Target, a cystatin-B-like protein from Perca: MEVLLGGFGPTEDATKDTQWLCDLVKSDVEKKTGKDYQEYKAVKYRNEIVLHFVTGTSILIKVHVGGEDYIHLEIYRALLPHIGMVPHTNVKDNQTIDSPLQPFQKLIPEPVSP

Starting binder: SPEIREILLRVLIALARLANPDQRREAIRVRRRLRSGKMSLEEAIDEAMRILKEAIKDITDQEKRSRLINLPTILIFLRGEAKQ

This is the structural model for those sequences.
Amino acid sequence: MEVLLGGFGPTEDATKDTQWLCDLVKSDVEKKTGKDYQEYKAVKYRNEIVLHFVTGTSILIKVHVGGEDYIHLEIYRALLPHIGMVPHTNVKDNQTIDSPLQPFQKLIPEPVSP
Amino acid sequence: SPEIREILLRVLIALARLANPDQRREAIRVRRRLRSGKMSLEEAIDEAMRILKEAIKDITDQEKRSRLINLPTILIFLRGEAKQ
Repeated sequence: MEVLLGGFGPTEDATKDTQWLCDLVKSDVEKKTGKDYQEYKAVKYRNEIVLHFVTGTSILIKVHVGGEDYIHLEIYRALLPHIGMVPHTNVKDNQTIDSPLQPFQKLIPEPVSP
Repeated sequence: SPEIREILLRVLIALARLANPDQRREAIRVRRRLRSGKMSLEEAIDEAMRILKEAIKDITDQEKRSRLINLPTILIFLRGEAKQ
């Protein structure tokens, strides 16, 4: 039996609350992608499974942005003791309906070379 | 799930501090009823979400609004855990 230590829960259908959250961060998303979305509808989401509620957690959301175009959002927020801190939103542009909703890989900044 | 309840109680405190006086009163009432067992976790999450949506409509201070935006992600998380 494989034990899942952390990770994200199942992909679920977006709710009105999921859409509400996406709307709250929409301007930040548009700044990061450089786009002005006329269509912007949450369709799926996944919550991060947290074994202990002392760090931050994320939500992953698939958003339809027109035609066959989708984006994925990763919204991270701190939990105890820093509840109420400003959340951070990451965006993956150029997704499709079938793109799997997966945690974003962290990028280690490359050193600047002369 | 006492951890989920504790997180929700702290969310309600944060909401009470950032909301207008009427919304603060509602948040404090929800917190009291949750602590006393007179309101279930699911009911308290739903009420917290409702109060939060109203509070965000009224906020013009950008920093205060940004701090409130953290709460919907936490409440969506707590709702998923409470369905368990």

All structures and binding outcomes here come from computation, not from experiment.

## Design 1

When E3Y+K53I+T73D is introduced into the starting binder, predicted binding is weakened. Neither version has a reliable placement on the target, so contacts cannot explain the drop. The starting binder remains the template, the best design so far, on which new swaps are made.

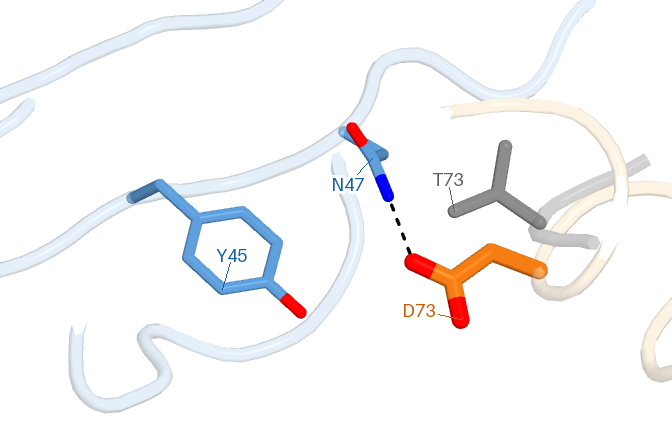
T73D near target Tyr45 and Asn47, with the old binder laid onto the new pose, the old side chain gray, the new one orange and target residues blue. Only one of the repeated predictions is pictured each time, with dashes for its possible hydrogen bonds; the text follows the consensus of the predictions, so the two can differ.

## Design 2

For predicted binding, E3R+K53E is harmful. The swaps reverse charges in binder helices 1 and 3, but the binding mode is still unresolved and offers no structural explanation. Both are dropped.

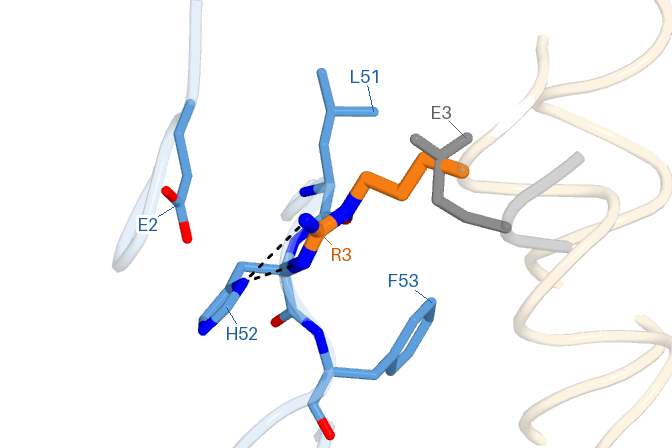
E3R with target Glu2, Leu51, His52 and Phe53.

## Design 3

K53R is predicted to stabilize the complex. The binder now settles into a defined position, where Arg53 in helix 3 forms a salt bridge with target Asp17 and lies against target Trp20. Lysine carries the same charge, so the gain may come from arginine's longer reach and flat guanidinium group, which suits both carboxylates and aromatic rings. This design becomes the template.

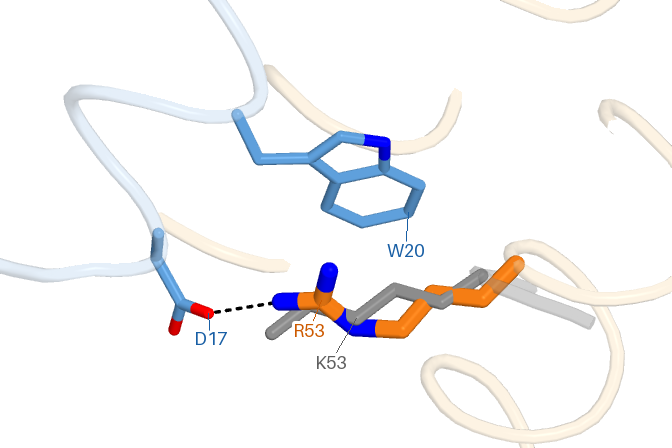
K53R with target Asp17 and Trp20.

## Design 4

With E6A+I74F+I76L, the binder is expected to grip the target far worse. In the template, Ile74 rests against target Arg77, Leu79 and Ile83, Ile76 meets target Asp17 and Leu21, and Glu6 only grazes target Leu80. The variant has no dependable placement, perhaps because reshaping the isoleucines spoils the fit of helix 4. The template stays.

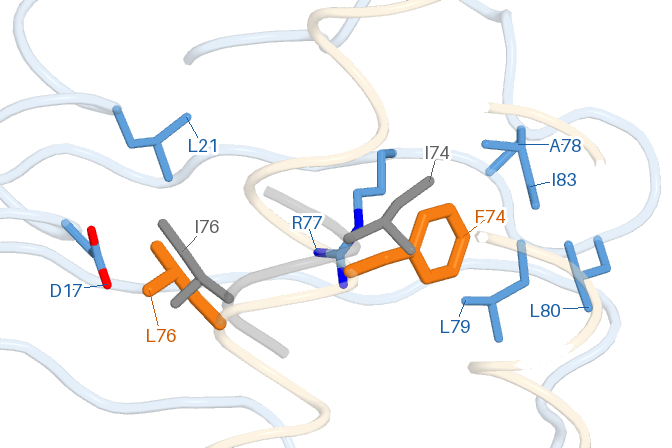
I74F+I76L with target Asp17, Leu21, Arg77, Leu79 and Ile83.

## Design 5

With I7T+R10Y+F77Y, the binder is predicted to bind less avidly. Template Ile7 covers target Leu79 and Leu80, Arg10 also meets that Leu80, and Phe77 sits against target Val50, Thr57 and Arg77. Threonine may offer too little nonpolar surface at position 7, but the new pose is uncertain and no swap is isolated. None is kept.

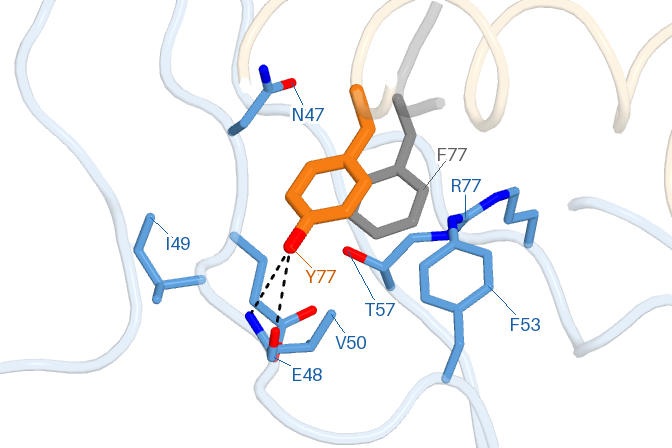
F77Y with target Asn47, Val50, Thr57 and Arg77.

## Design 6

L52A+R65K+I74R is strongly unfavorable for modelled binding. Before the swaps, binder Leu52 touches target Trp20, and binder Arg65 brushes target Leu24. Replacing Ile74 with arginine would put a positive charge beside target Arg77 and the nonpolar Leu79 and Ile83, one possible reason the pose becomes unreliable. The template is unchanged.

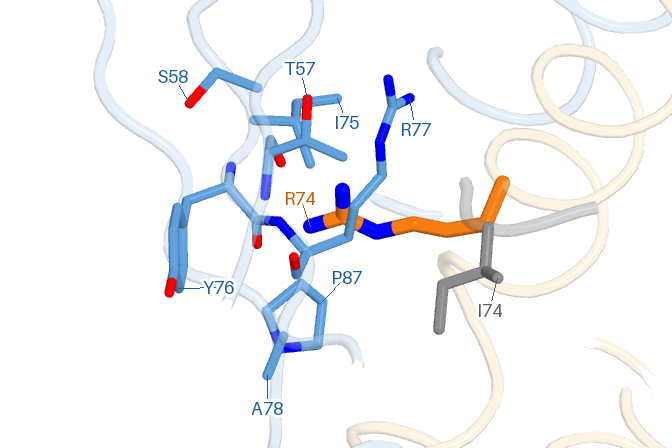
I74R, with the variant laid onto the earlier design's pose, near target Thr57, Ile75, Arg77 and Pro87.

## Design 7

When R53E+R67M+I74L enters the template, predicted binding is greatly weakened. No clear pose survives. Binder Glu53 would face target Asp17 with a like charge where arginine makes a salt bridge. Changing Ile74, or Arg67 with its faint contact to target Gly84, Met85 and Val86, could add to the cost. The swaps are discarded.

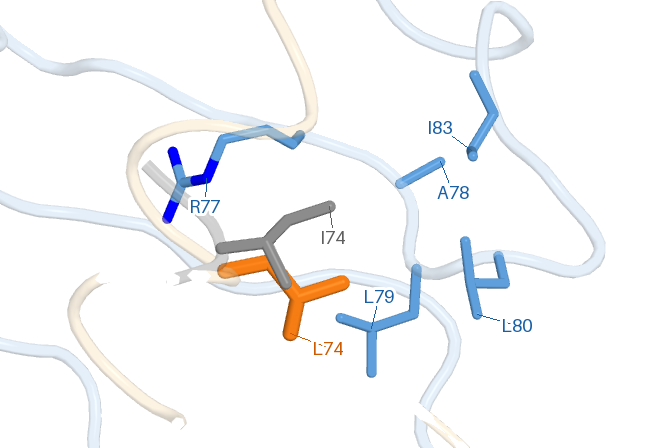
I74L with target Arg77, Leu79 and Ile83.

## Design 8

For computed binding, R53F+E81Y is detrimental. Phenylalanine could in principle lie against target Trp20, but it cannot replace the salt bridge from binder Arg53 to target Asp17. Template Glu81 only skims target Val50. The variant cannot be placed with confidence, so the lost charge is just a likely cause. The template stands.

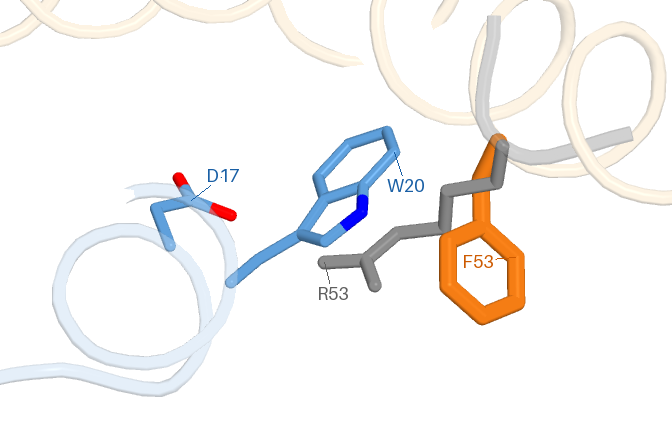
R53F with target Asp17 and Trp20.

## Design 9

R10Q+I13V+P72V stabilizes the modelled complex. Binder Gln10 keeps the contact with target Leu80, and position 13 has no lasting contact before or after. Val72, like the proline, lies against target Trp20 and Leu24. Elsewhere, binder Asn70 gains target Val86, while binder Leu52 leaves target Trp20.

Removing proline restores a backbone NH and may steady helix 4, though that swap is not tested alone. All three carry forward.

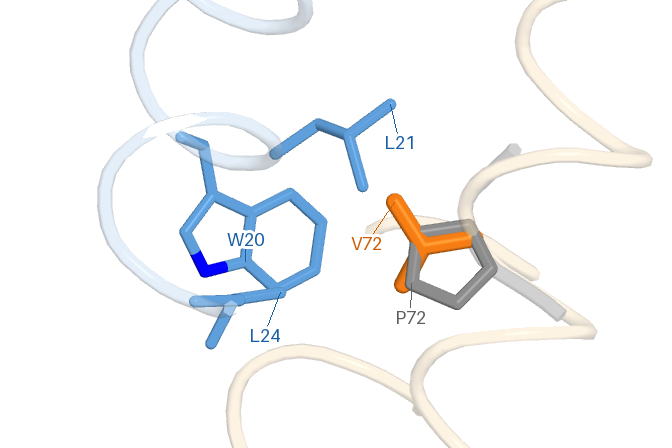
P72V with target Trp20, Leu21 and Leu24.

## Design 10

With T73W+I76F, the binder's predicted grip is far worse. Template Thr73 fits against target Leu21 and Arg77, with a backbone hydrogen bond to the latter, and Ile76 meets target Asp17 and Leu21. Large aromatic rings probably crowd this close approach, and the pose becomes uncertain. Neither swap is kept.

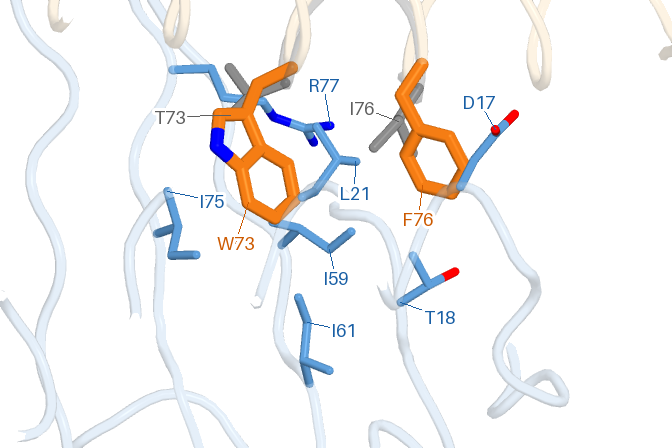
T73W+I76F with target Asp17, Leu21, Ile59, Ile75 and Arg77.

## Design 11

With I69M+T73W, the binder is expected to bind far less avidly. Template Ile69 touches target Leu24 and Pro87, whereas the variant has no trustworthy placement. Trp73 is common to this design and the previous one, which suggests limited room there, although each has a second swap. The template holds.

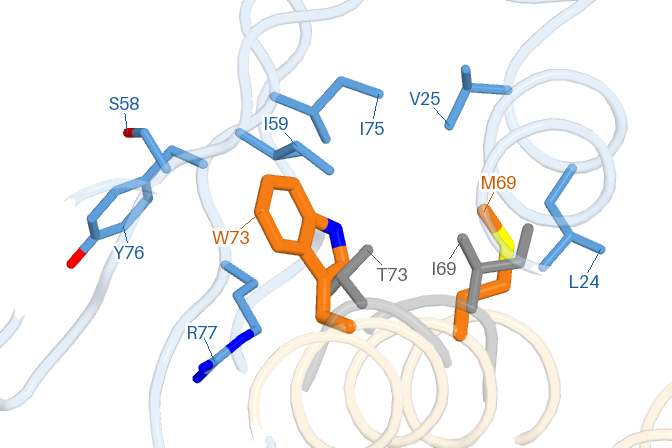
I69M+T73W with target Leu24, Val25, Ile59, Ile75 and Arg77.

## Design 12

S66A+T73S+I74V is favorable for predicted binding. Binder Ser73 retains threonine's contacts and adds a hydrogen bond to target Arg77. Ala66 still meets target Val86, and Val74 still meets target Arg77, Leu79 and Ile83.

Binder Arg65 gains a hydrogen bond to the backbone of target Leu24, and binder Leu71 reaches target Ile83. Binder Asn70 gives up its hydrogen bond to the target's Met85 backbone and its contact with target Val86. Smaller side chains may let helix 4 seat better. This is the new template.

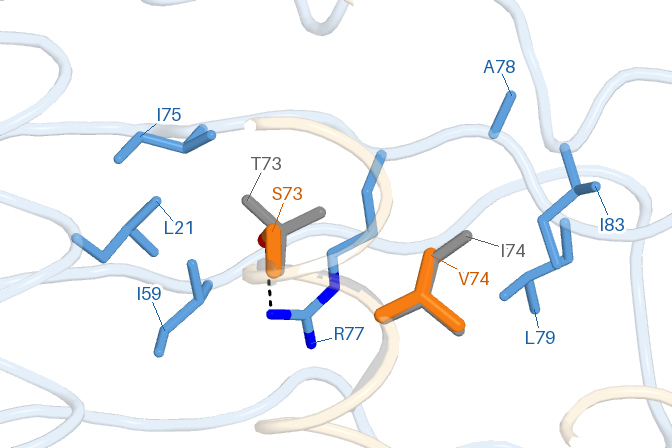
T73S+I74V with target Leu21, Arg77, Leu79 and Ile83.

## Design 13

When R53K+N70D is introduced, computed binding weakens sharply. Template Asn70 nestles against target Arg77, Met85 and Pro87 and hydrogen-bonds to the backbone of target Ala78 and Ile83. Aspartate lacks the amide's donor group, which may explain why the pose becomes unclear. However, Arg53, here touching target Trp20, also reverts to the less favorable lysine. Both swaps are dropped.

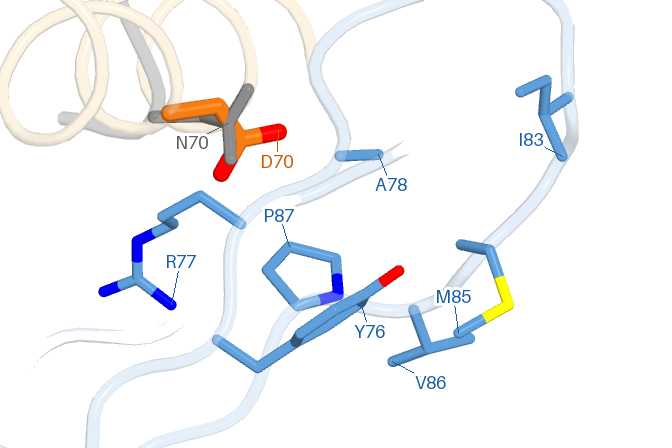
N70D with target Arg77, Ala78, Ile83, Met85 and Pro87.

## Design 14

For predicted binding, F77V is very harmful. Binder Phe77 spans target Val50, Thr57, Arg77 and Leu79, of which valine reaches only Arg77. Binder Ser73 also loses its added hydrogen bond, and a new contact between binder Ile56 and target Trp20 does not compensate. This lone swap suggests that the site needs a ring's breadth, and the template keeps Phe77.

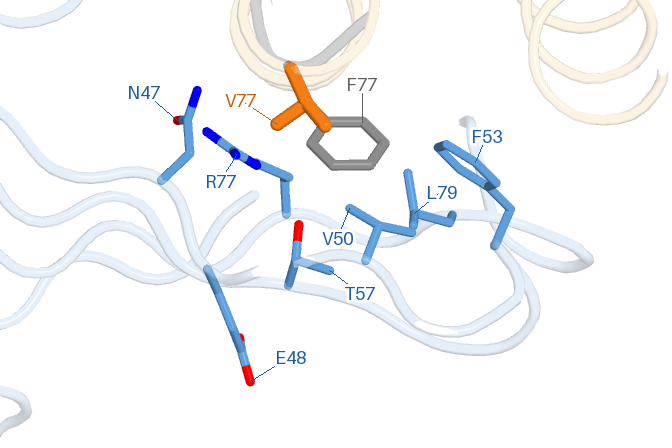
F77V with target Val50, Thr57, Arg77 and Leu79.

## Design 15

R53M destabilizes the computed complex. Both side chains lie against target Trp20, so the contacts do not explain the difference. The salt bridge to target Asp17 comes and goes among the arginine models, and methionine may miss that attraction. Arg53 stays.

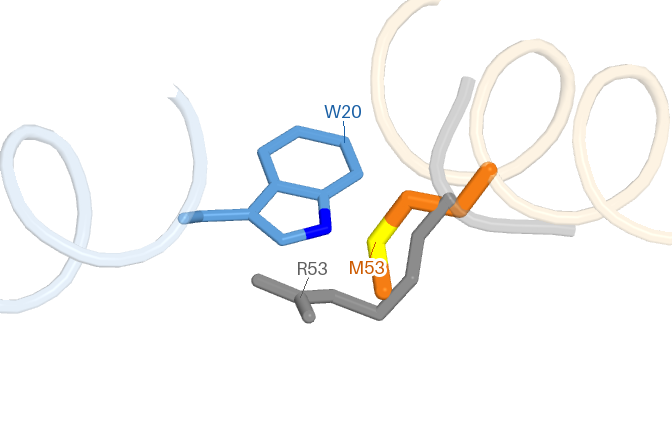
R53M with target Trp20.

## Design 16

With L15I+E81M, the binder is predicted to grip better. Position 15 makes no consistent target contact either way. Met81 just reaches target Val50, where glutamate has no steady partner, and binder Ile56 gains target Trp20. A nonpolar residue may suit this edge, but such small contact changes explain little. Both swaps join the template.

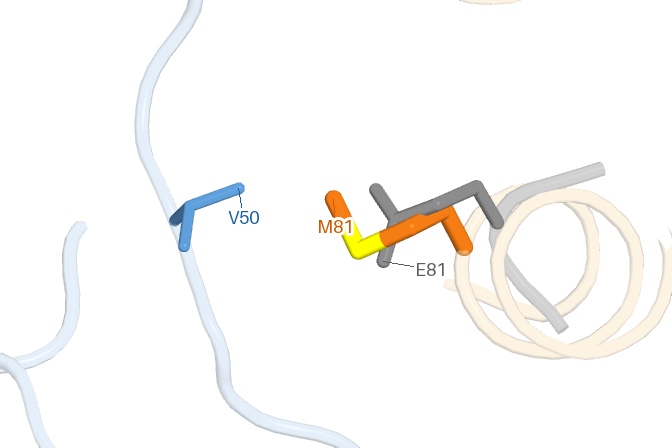
E81M with target Val50.

## Design 17

With Q10V+M49R+A66V, the modelled binder binds far less avidly. Locally the swaps look useful: Val10 adds target Ile83, Val66 adds target Pro87, and Arg49 turns methionine's contact with target Asp17 into a salt bridge while staying on Trp20.

Yet binder Arg53 loses its own bridge to Asp17, binder Ile56 leaves target Trp20, and binder Ile69 leaves target Pro87. The new side chains seem to compete with established ones for the same partners. The template is retained.

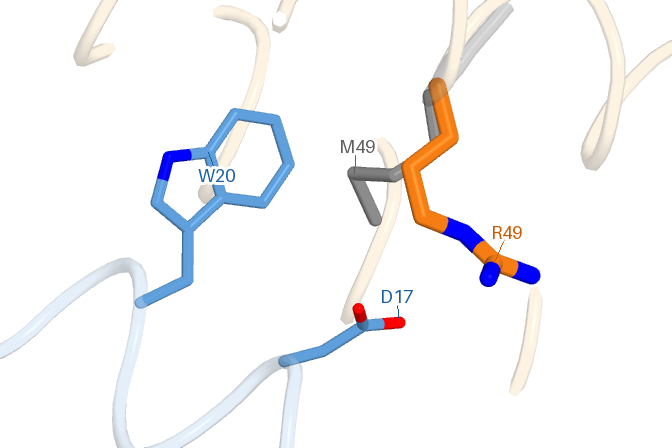
M49R with target Asp17 and Trp20.

## Design 18

F77Y+G80T is favorable for computed binding. Binder Tyr77 keeps a ring against target Thr57, Arg77 and Leu79 and trades target Val50 for Asn47. Thr80 touches and hydrogen-bonds to that Asn47, which glycine hardly reaches. Binder Met81 gains target Ile49, while binder Val72 loses target Leu24.

Hydroxyl groups plausibly suit this polar spot. F77Y also appears in the weaker design 5, so the credit belongs to the pair, which carries forward.

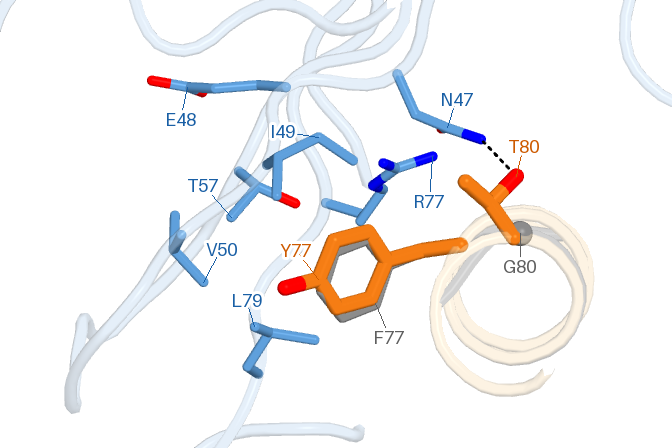
F77Y+G80T with target Asn47, Ile49, Val50, Thr57, Arg77 and Leu79.

## Design 19

When R65Y+N70D+V72L is added to the template, predicted binding is much weaker. Beforehand, Arg65 only brushes target Leu24, and Val72 sits against target Trp20 and Leu21. Afterward the binder has no reliable placement. As in design 13, losing the bonds from Asn70 to the target backbone is a plausible cause, though N70D is never tested alone. The swaps are rejected.

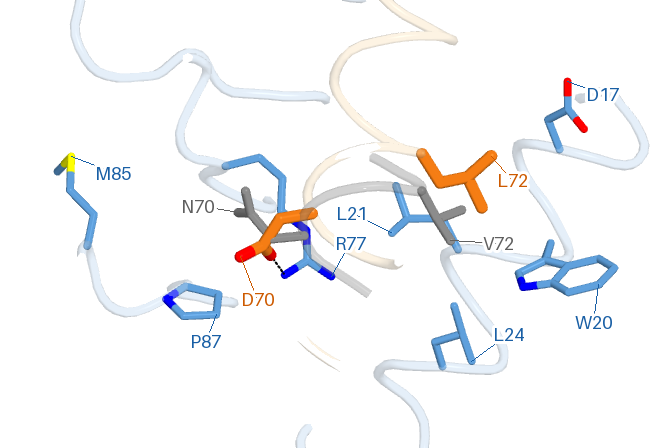
N70D+V72L with target Trp20, Leu21, Arg77, Met85 and Pro87.

## What the target wants

The best binder overall is design 18, with far better predicted binding than the start. It carries R10Q+I13V+L15I+K53R+S66A+P72V+T73S+I74V+F77Y+G80T+E81M.

Final binder: SPEIREILLQVLVAIARLANPDQRREAIRVRRRLRSGKMSLEEAIDEAMRILREAIKDITDQEKRARLINLVSVLIYLRTMAKQ

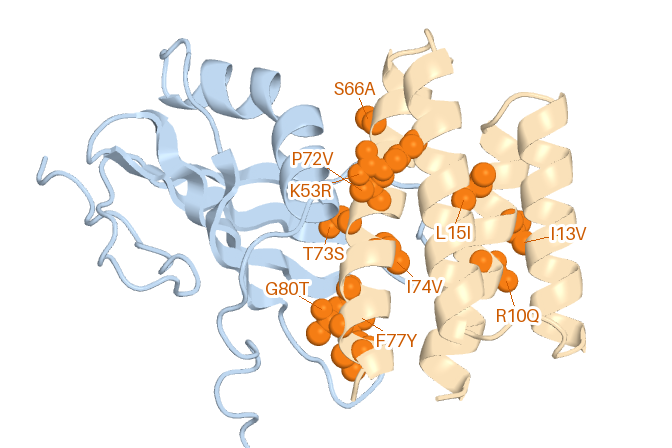
The final complex, with the target pale blue, the binder pale orange and side chains that differ from the start as orange spheres.

The predictions favor an interface built on binder helix 4, with compact residues at its center: Val72 against target Trp20 and Leu21, Ser73 bonded to target Arg77, and Val74 against target Leu79 and Ile83. They also favor an amide at binder position 70 for the backbone of target Ala78 and Ile83, and an aromatic ring at 77. In the best model, binder Thr80 bonds to target Asn47, binder Met81 meets target Ile49, and binder Ile69 and Ile76 provide aliphatic packing.

On one flank, helix 3 does best with Arg53, which serves both target Asp17 and Trp20. Binder Met49 and Ile56 add packing on that tryptophan, and Arg79 from helix 4 also pairs with the aspartate. On the other flank, binder Ile7, Gln10 and Val11 cover the target loop bearing Leu79, Leu80 and Ile83.

Single swaps argue against lysine or methionine at binder position 53 and valine at 77. With less certainty, because the swaps come in groups, the predictions also disfavor bulky residues at 73, 74 and 76, aspartate at 70, and an arginine at 49 that competes with Arg53.